Side-chain changes in a nanobody against an Oscillibacter DUF4313 protein

A tyrosine set in a loop was the landmark of this site on the Oscillibacter DUF4313 domain-containing protein, with strands and short helices supplying the remaining surface. All structures here were computed, and every effect on binding was a judgement drawn from those models, not a measurement.

Target sequence: MKKQWTNFPGLHDEHIVSLHKEAYLNNQRLAVEVVAHEGGAEVPYALVTRNFSDEPISGPACSFFDSNNYGYILEWMLREGICTLTGNFVASGYCVYPEVEFDLALLQEGDAGSRAAPALAVLAGQDMLPPG

Starting nanobody: QVQLVESGGGLVQPGGSLRLSCVASGFTLSGADYNWFRQAPGKEREFVAGVFHYQDATYYADSVKGRFTVSRDDAKNTVYLQMNSLKPEDTGVYYCKRHDHRLNIDLWGQGTQVTVSS

A model of the two together, with the target as the first chain:
């Protein structure tokens, strides 16, 4: 069953979004992307996770959330029950990145059928450690 | 106009306590994260403790966990850092930072000095 939302806060109209789970190339940790549906096409909107490879993660359904850029999305996901705060975090670049546990049943598989090249490139870019 | 002002720093002996205050002016506390950072001489500014804008979840650096408590009082527009069992390595300038998630903007206070020395 494919879960979709019509109340996503990042769009001002009636766009449908879905949440897609993917894996970071370097350590296979969970990555989560918001995908908008426009005219029958799936368009990547936001990669909401960060891959702090040197920091421990609580489990395979957990990931650090990019609350610096997408704090309003994290608030929405918590309200919708898409994820919960684990109490762990990473502080980096004067930002705090909370760890969350996702309800995997609400995530669709990453892109075997829609050619994941743009999503993979974005995930690969997040393999780099922040400067400083 | 808009600002954060820290206070409550001072000189304290090891094992003592201090409570820092971060008073917001020109805005309310709601809708933002509030984090305490500290900077010792010759070191980079490091995260100490913070309160998240949703559900008032709190986070602590390992070095202060169990000894420090962050809290907020929306009626007084103030964020607090209660520091107990202070150690010489807690010495530094303590800064309050606000992160606004809608505007993606940070606001820093000017800092308050904490010195833990016998």
């Amino acid at each position: 069953m494919k879960k979709q939302w019509t109340n996503f806060p990042g769009l001002h109209d009636e766009h449908i979004v879905s949440l897609h789970k993917e894996a970071y190339l370097n350590n296979q940790r969970l990555a989560v992307e918001v995908v908008a549906h426009e005219g029958g096409a799936e368009v990547p909107y936001a990669l909401v996770t960060r891959n702090f490879s040197d920091e421990p993660i609580s489990g395979p359904a957990c990931s650090f959330f990019d609350s610096n850029n997408y704090g309003y999305i994290l608030e929405w996901m918590l309200r919708e029950g898409i994820c919960t705060l684990t109490g762990n975090f990473v502080a980096s670049g004067y930002c705090v990145y909370p760890e969350v546990e996702f309800d995997l049943a609400l995530l669709q598989e990453g892109d075997a059928g829609s050619r994941a090249a743009p999503a993979l490139a974005v995930l690969a870019g997040q393999d780099m450690l922040p400067p400083g | 106009q808009v600002q954060l002002v820290e206070s409550g720093g001072g000189l304290v002996q090891p094992g003592g306590s201090l409570r820092l205050s971060c008073v917001a002016s020109g805005f309310t506390l709601s809708g933002a994260d509030y984090n305490w950072f500290r900077q010792a001489p010759g070191k980079e500014r490091e995260f100490v403790a913070g309160v998240f804008h949703y559900q008032d979840a709190t986070y602590y650096a390992d070095s202060v966990k169990g000894r420090f408590t962050v809290s907020r009082d929306d009626a007084k527009n103030t964020v607090y850092l209660q520091m107990n069992s202070l150690k010489p390595e807690d010495t530094g300038v303590y800064y309050c930072k606000r992160h606004d998630h809608r505007l993606n903007i940070d606001l820093w206070g000017q800092g308050t000095q904490v010195t833990v020395s016998s």

Numbering runs sequentially along each chain and follows no antibody scheme. Framework residues F37, R45 and W108 of the binder surrounded that tyrosine, target Y94, and binder K97 hydrogen-bonded to its backbone. Binder F47 lay against target F89, A91 and V96, while CDR2 and CDR3 reached the helices. Each step changed the incumbent, the best design so far, and was compared with it.

Step 1. F52->W and Y54->N altered CDR2, where F52 had touched target L74 and L85, and Y54 target E75 and L78. With both applied, binding was predicted to weaken greatly. No reliable pose emerged. Extra bulk at 52 or loss of the ring at 54 could have been responsible.

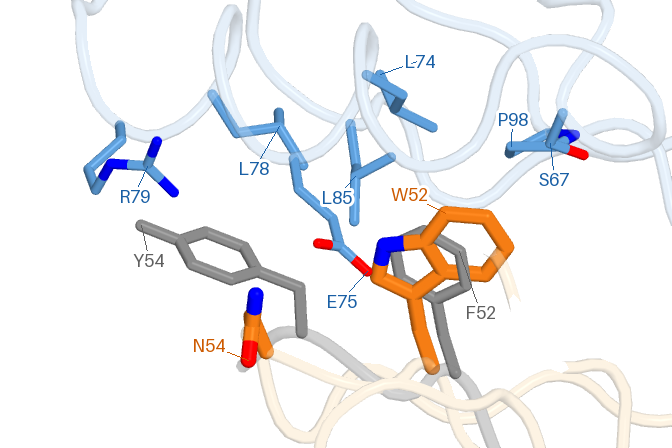
F52->W and Y54->N near target L74, E75, L78 and L85, with old side chains gray, new ones orange and target residues blue. The close-ups each come from a single predicted structure, whose polar contacts are dashed; the description keeps to bonds found in a majority of the models.

Step 2. K97->I and N104->Y altered CDR3, where K97 had bonded to the target Y94 backbone and N104 had grazed target N68 and N69. The predicted result was a large decrease in binding. The complex could not be modelled with confidence. Isoleucine cannot supply lysine's hydrogen bond, although the new tyrosine may also have interfered.

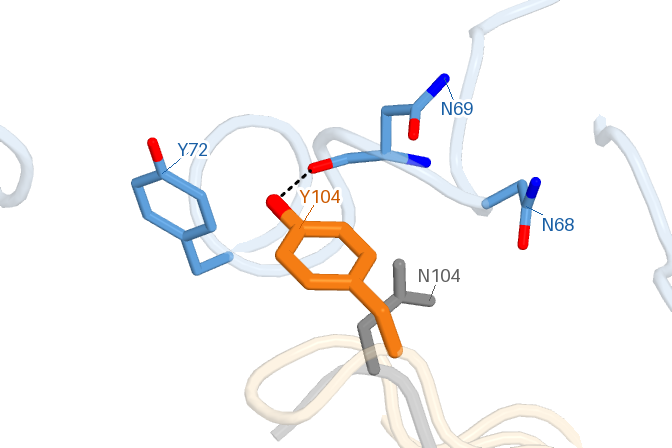
N104->Y with target N68, N69 and Y72.

Step 3. H101->I replaced a CDR3 histidine that had touched target S67 and G71 and bonded to the S67 backbone. Carrying it, the binder improved in predicted binding and became the incumbent. I101 lay against target G71 and E75, and its backbone bonded to that of target Y72, while binder Y54 lost E75. A compact nonpolar side chain probably seated the loop better against the helix.

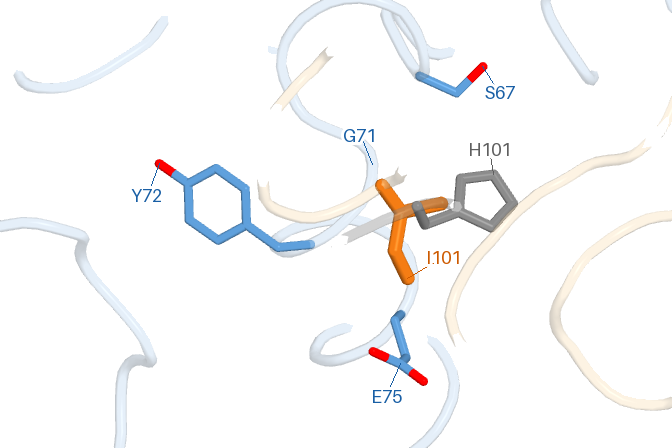
H101->I with target S67, G71, Y72 and E75.

Step 4. Y59->V shortened a CDR2 residue that had rested on target G87 and F89. The change seemed to hurt predicted binding badly. No dependable pose was found. Glycine leaves its backbone open to a flat ring, and valine probably could not cover that surface.

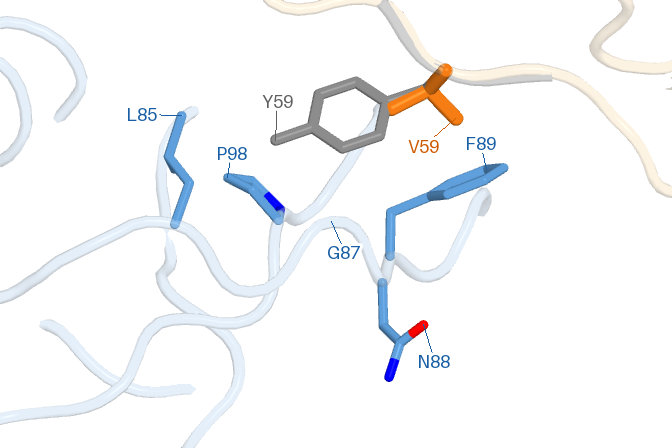
Y59->V, superposed on the incumbent's pose, with target G87 and F89.

Step 5. I101->K put a charge where isoleucine had met target G71, Y72 and E75. I would call it a loser for predicted binding. Lysine retained G71 and formed a salt bridge with E75, but the backbone bond to Y72 vanished, and binder F52 traded target P98 for L78. Ion pairs must compete with water, and this one apparently did not repay the lost fit.

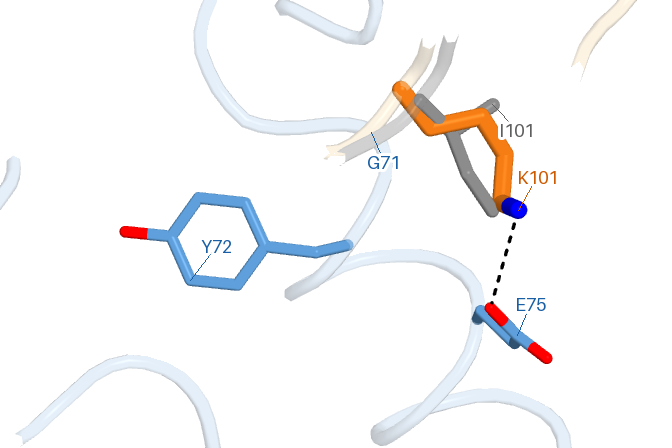
I101->K with target G71, Y72 and E75.

Step 6. Y59->D and N104->T replaced the ring on target G87 and F89 and an asparagine then hydrogen-bonded to target N69. With both applied, binding was expected to weaken sharply. The model gave no trustworthy pose. Given step 4, losing the ring could have sufficed, but threonine's share was unknown.

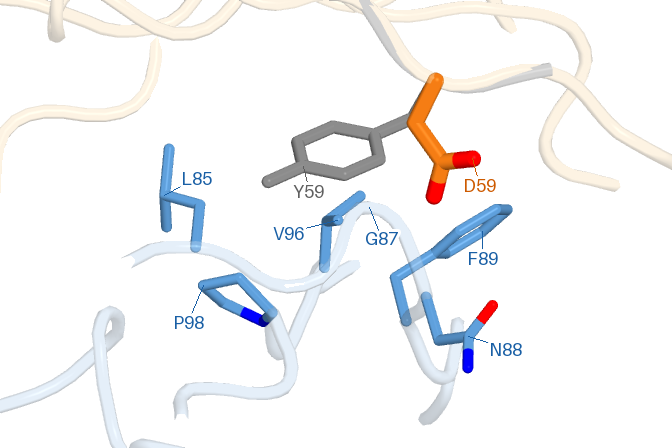
Y59->D, superposed on the incumbent's pose, with target G87, F89 and V96.

Step 7. Y54->F removed the hydroxyl from a ring lying on target L78 and R79. The predicted result was an increase in binding, and this design became the incumbent. Phenylalanine kept both contacts, so they did not explain the gain. Possibly a wholly nonpolar ring was easier to bury against leucine and the arginine's hydrocarbon stem.

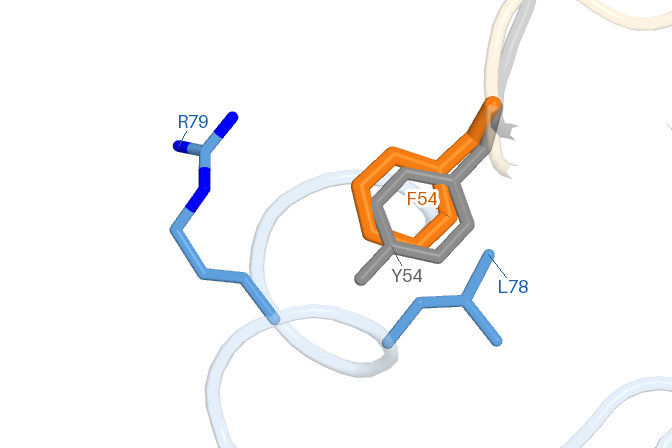
Y54->F with target L78 and R79.

Step 8. F52->L replaced the ring touching target L74, L85 and P98. Carrying it, the binder was about unchanged in predicted binding, and the incumbent stayed. Leucine retained only L85, suggesting that full coverage of this nonpolar patch was dispensable.

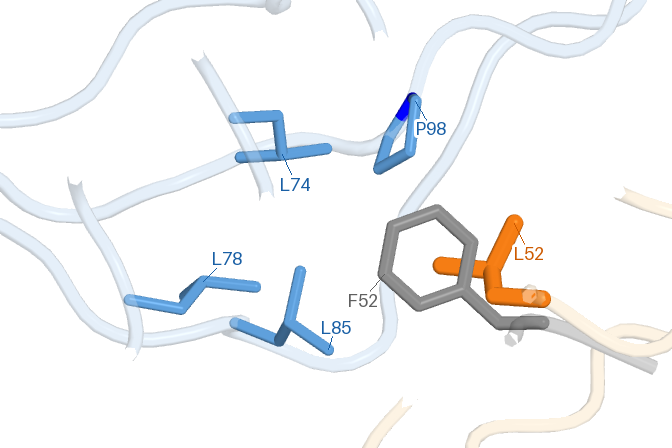
F52->L with target L74, L85 and P98.

Step 9. Y34->N changed a CDR1 residue with no consistent target contact. The change seemed to hurt predicted binding. Asparagine made no consistent contact either, leaving the result unexplained. The tyrosine may have supported the binder's own loops.

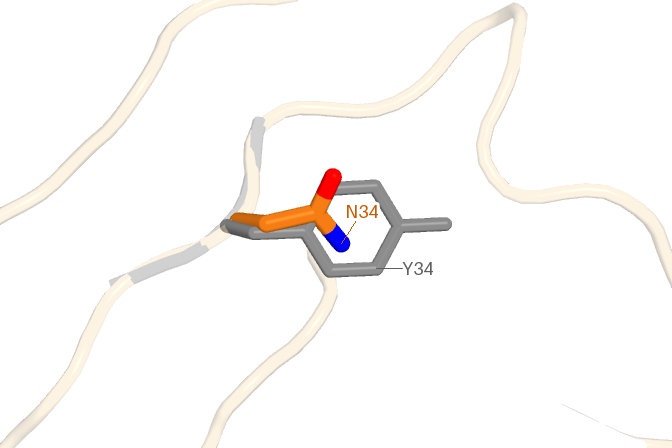
Y34->N, with no target residue near enough to be drawn.

Step 10. F52->P and R102->L replaced the ring on target L74, L85 and P98 and a CDR3 arginine that had brushed target Y72. I would call the pair a heavy loser for predicted binding. No convincing pose remained. Proline may have distorted CDR2, or the arginine may have mattered more than its light contact implied.

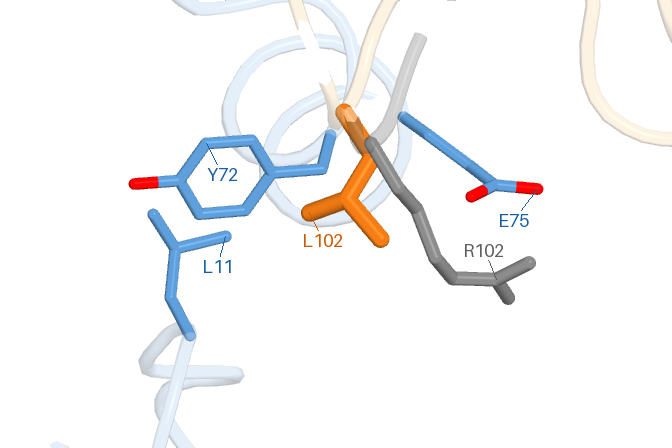
R102->L, superposed on the incumbent's pose, with target Y72 and E75.

Step 11. Y59->T put a small polar residue in place of the ring on target G87 and F89. With it applied, binding was predicted to weaken greatly. The pose was again uncertain. Threonine and valine differ in polarity but share a shape, so the missing ring was the likely common cause.

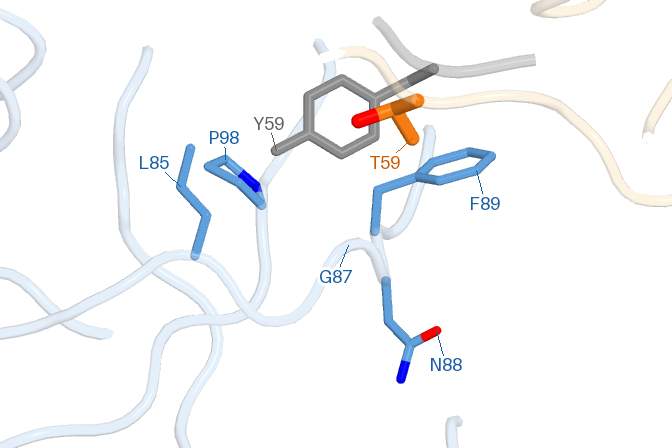
Y59->T with target G87 and F89.

Step 12. A32->S and N104->K changed a CDR1 alanine without lasting target contact and the asparagine resting on target N69. The predicted result was a large decrease in binding. S32 made no lasting contact, while K104 touched N69 and bonded to its backbone. Binder H53 gained a hydrogen bond to the target G71 backbone and binder F54 reached target E75, but I101 lost E75 and its bond to Y72. The new contacts may have come at the expense of CDR3's seating.

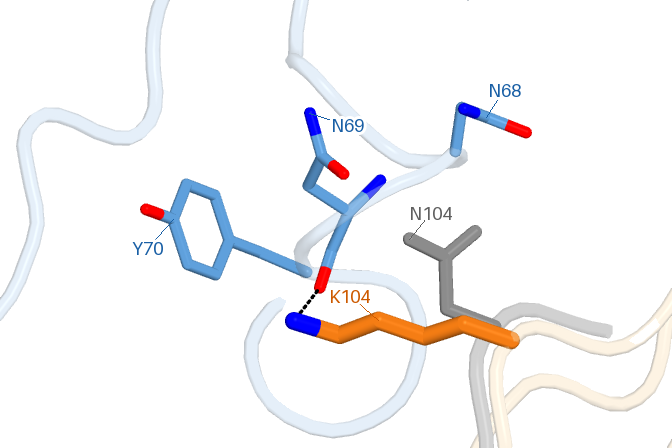
N104->K with target N68, N69 and Y70.

Step 13. L103->T and N104->K changed a CDR3 leucine without steady target contact and the same asparagine on target N69. Carrying both, the binder improved in predicted binding and became the incumbent. T103 formed no steady contact, K104 rested on N69, and binder I101 gained packing against target Y72, perhaps through a subtle loop adjustment. Because K104 also appeared in step 12, its partner change evidently mattered, and neither could be credited alone.

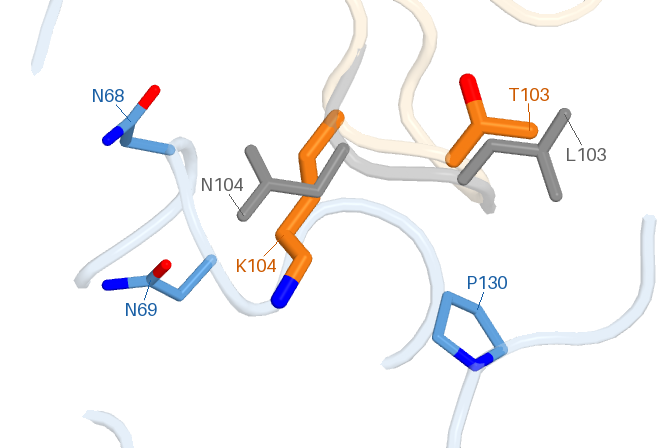
L103->T and N104->K with target N68, N69 and P130.

Step 14. I101->Y enlarged the residue fitted against target G71, Y72 and E75. The change seemed to hurt predicted binding. Tyrosine kept G71 and E75 but lost Y72, including the backbone bond, while binder F52 lost target L85 and binder H53 lost E75. Like histidine and lysine, it was probably too long or polar to seat the loop as isoleucine did.

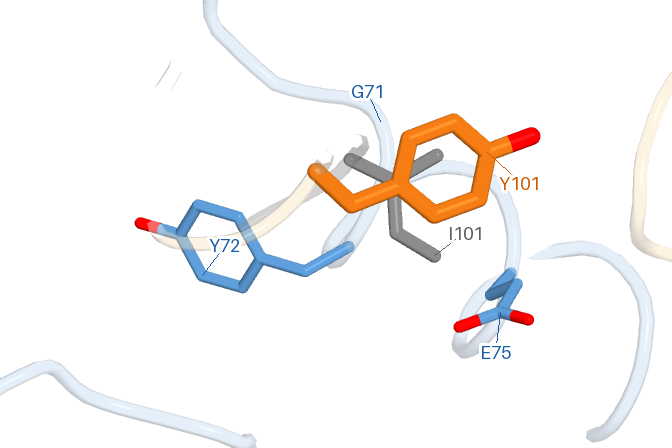
I101->Y with target G71, Y72 and E75.

Step 15. F52->L was tried in the newer incumbent, where the ring still touched target L74, L85 and P98. I would call it roughly neutral for predicted binding, and it was not retained. Leucine again kept only L85, and binder I101 lost target E75. The tolerance seen in step 8 apparently survived the changes in CDR3.

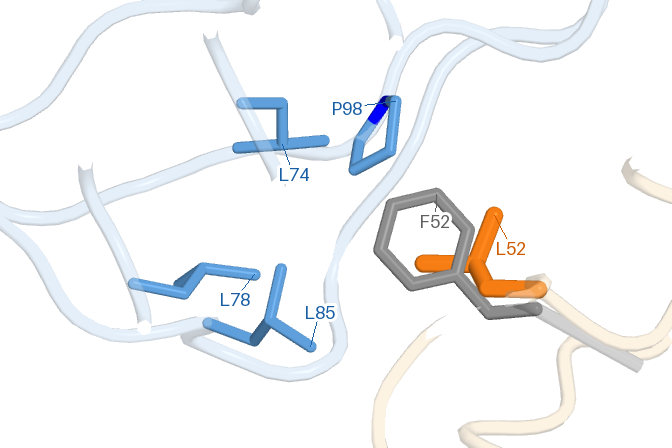
F52->L with target L74, L85 and P98.

Step 16. F54->P replaced the ring on target L78 and R79. With it applied, binding was expected to weaken severely. The pose shifted, proline held no steady contact, and binder F52 lost target L74, L85 and P98. Removing the ring while constraining the backbone probably unseated CDR2.

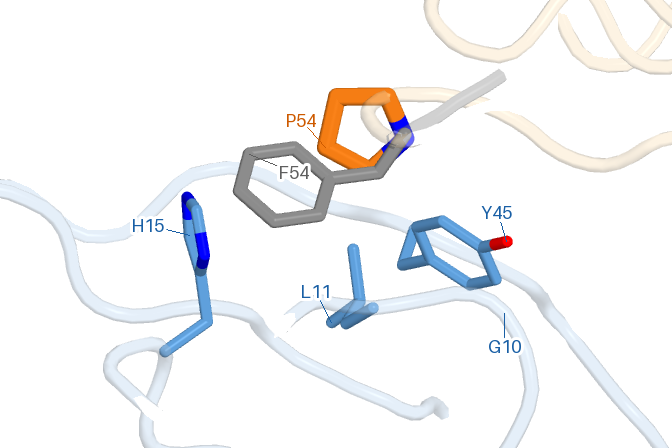
F54->P, with the earlier binder superposed on the variant's pose, near target G10, L11, H15 and Y45.

Step 17. F54->Y and K104->G restored the hydroxyl beside target L78 and R79 and removed the side chain resting on target N69. The predicted result was a decrease in binding. Y54 kept both contacts, G104 only skimmed target N68, and binder H99 gained a bond to the target S67 backbone. Reversing step 7 probably cost something, and glycine may also have loosened CDR3.

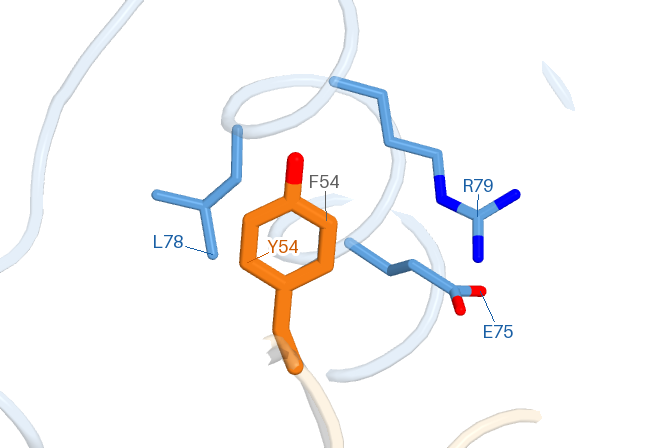
F54->Y with target E75, L78 and R79.

Step 18. F52->H placed a smaller, polar ring where phenylalanine had touched target L74, L85 and P98. Carrying it, the binder was essentially unchanged in predicted binding, so the incumbent stood. H52 and binder Y59 both reached target V96, and binder H53 bonded to target E75, while binder F54 lost target R79. These gains and losses may have cancelled.

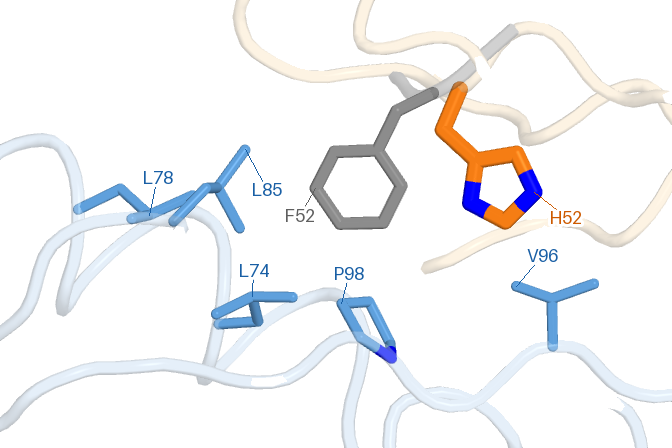
F52->H with target L74, L85, V96 and P98.

The best design was that of step 13, carrying Y54->F, H101->I, L103->T and N104->K. Its interface was modelled with confidence, and its predicted binding was far better than that of the start.

Final nanobody: QVQLVESGGGLVQPGGSLRLSCVASGFTLSGADYNWFRQAPGKEREFVAGVFHFQDATYYADSVKGRFTVSRDDAKNTVYLQMNSLKPEDTGVYYCKRHDIRTKIDLWGQGTQVTVSS

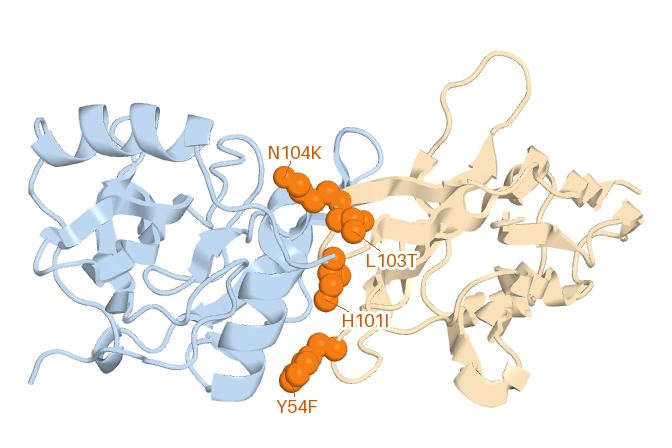
The final complex, with the target pale blue, the binder pale orange and side chains differing from the start as orange spheres.

For this target, the predictions favored aromatic rings at two binder positions: tyrosine at 59, over target G87 and F89, and phenylalanine at 54, against target L78 and R79. At 101 they favored compact, nonpolar isoleucine, with its backbone bonded to target Y72. Position 52 was more forgiving, accepting phenylalanine, leucine or histidine, and T103 with K104 was favored as a pair. The best design also retained F37, R45, K97 and W108 around target Y94, F47 on the strands and H99 on target N68, although none was tested alone. The predictions argued against small residues at 59, proline at 54, lysine or tyrosine at 101, and asparagine at 34, even though that last position made no steady contact with the target.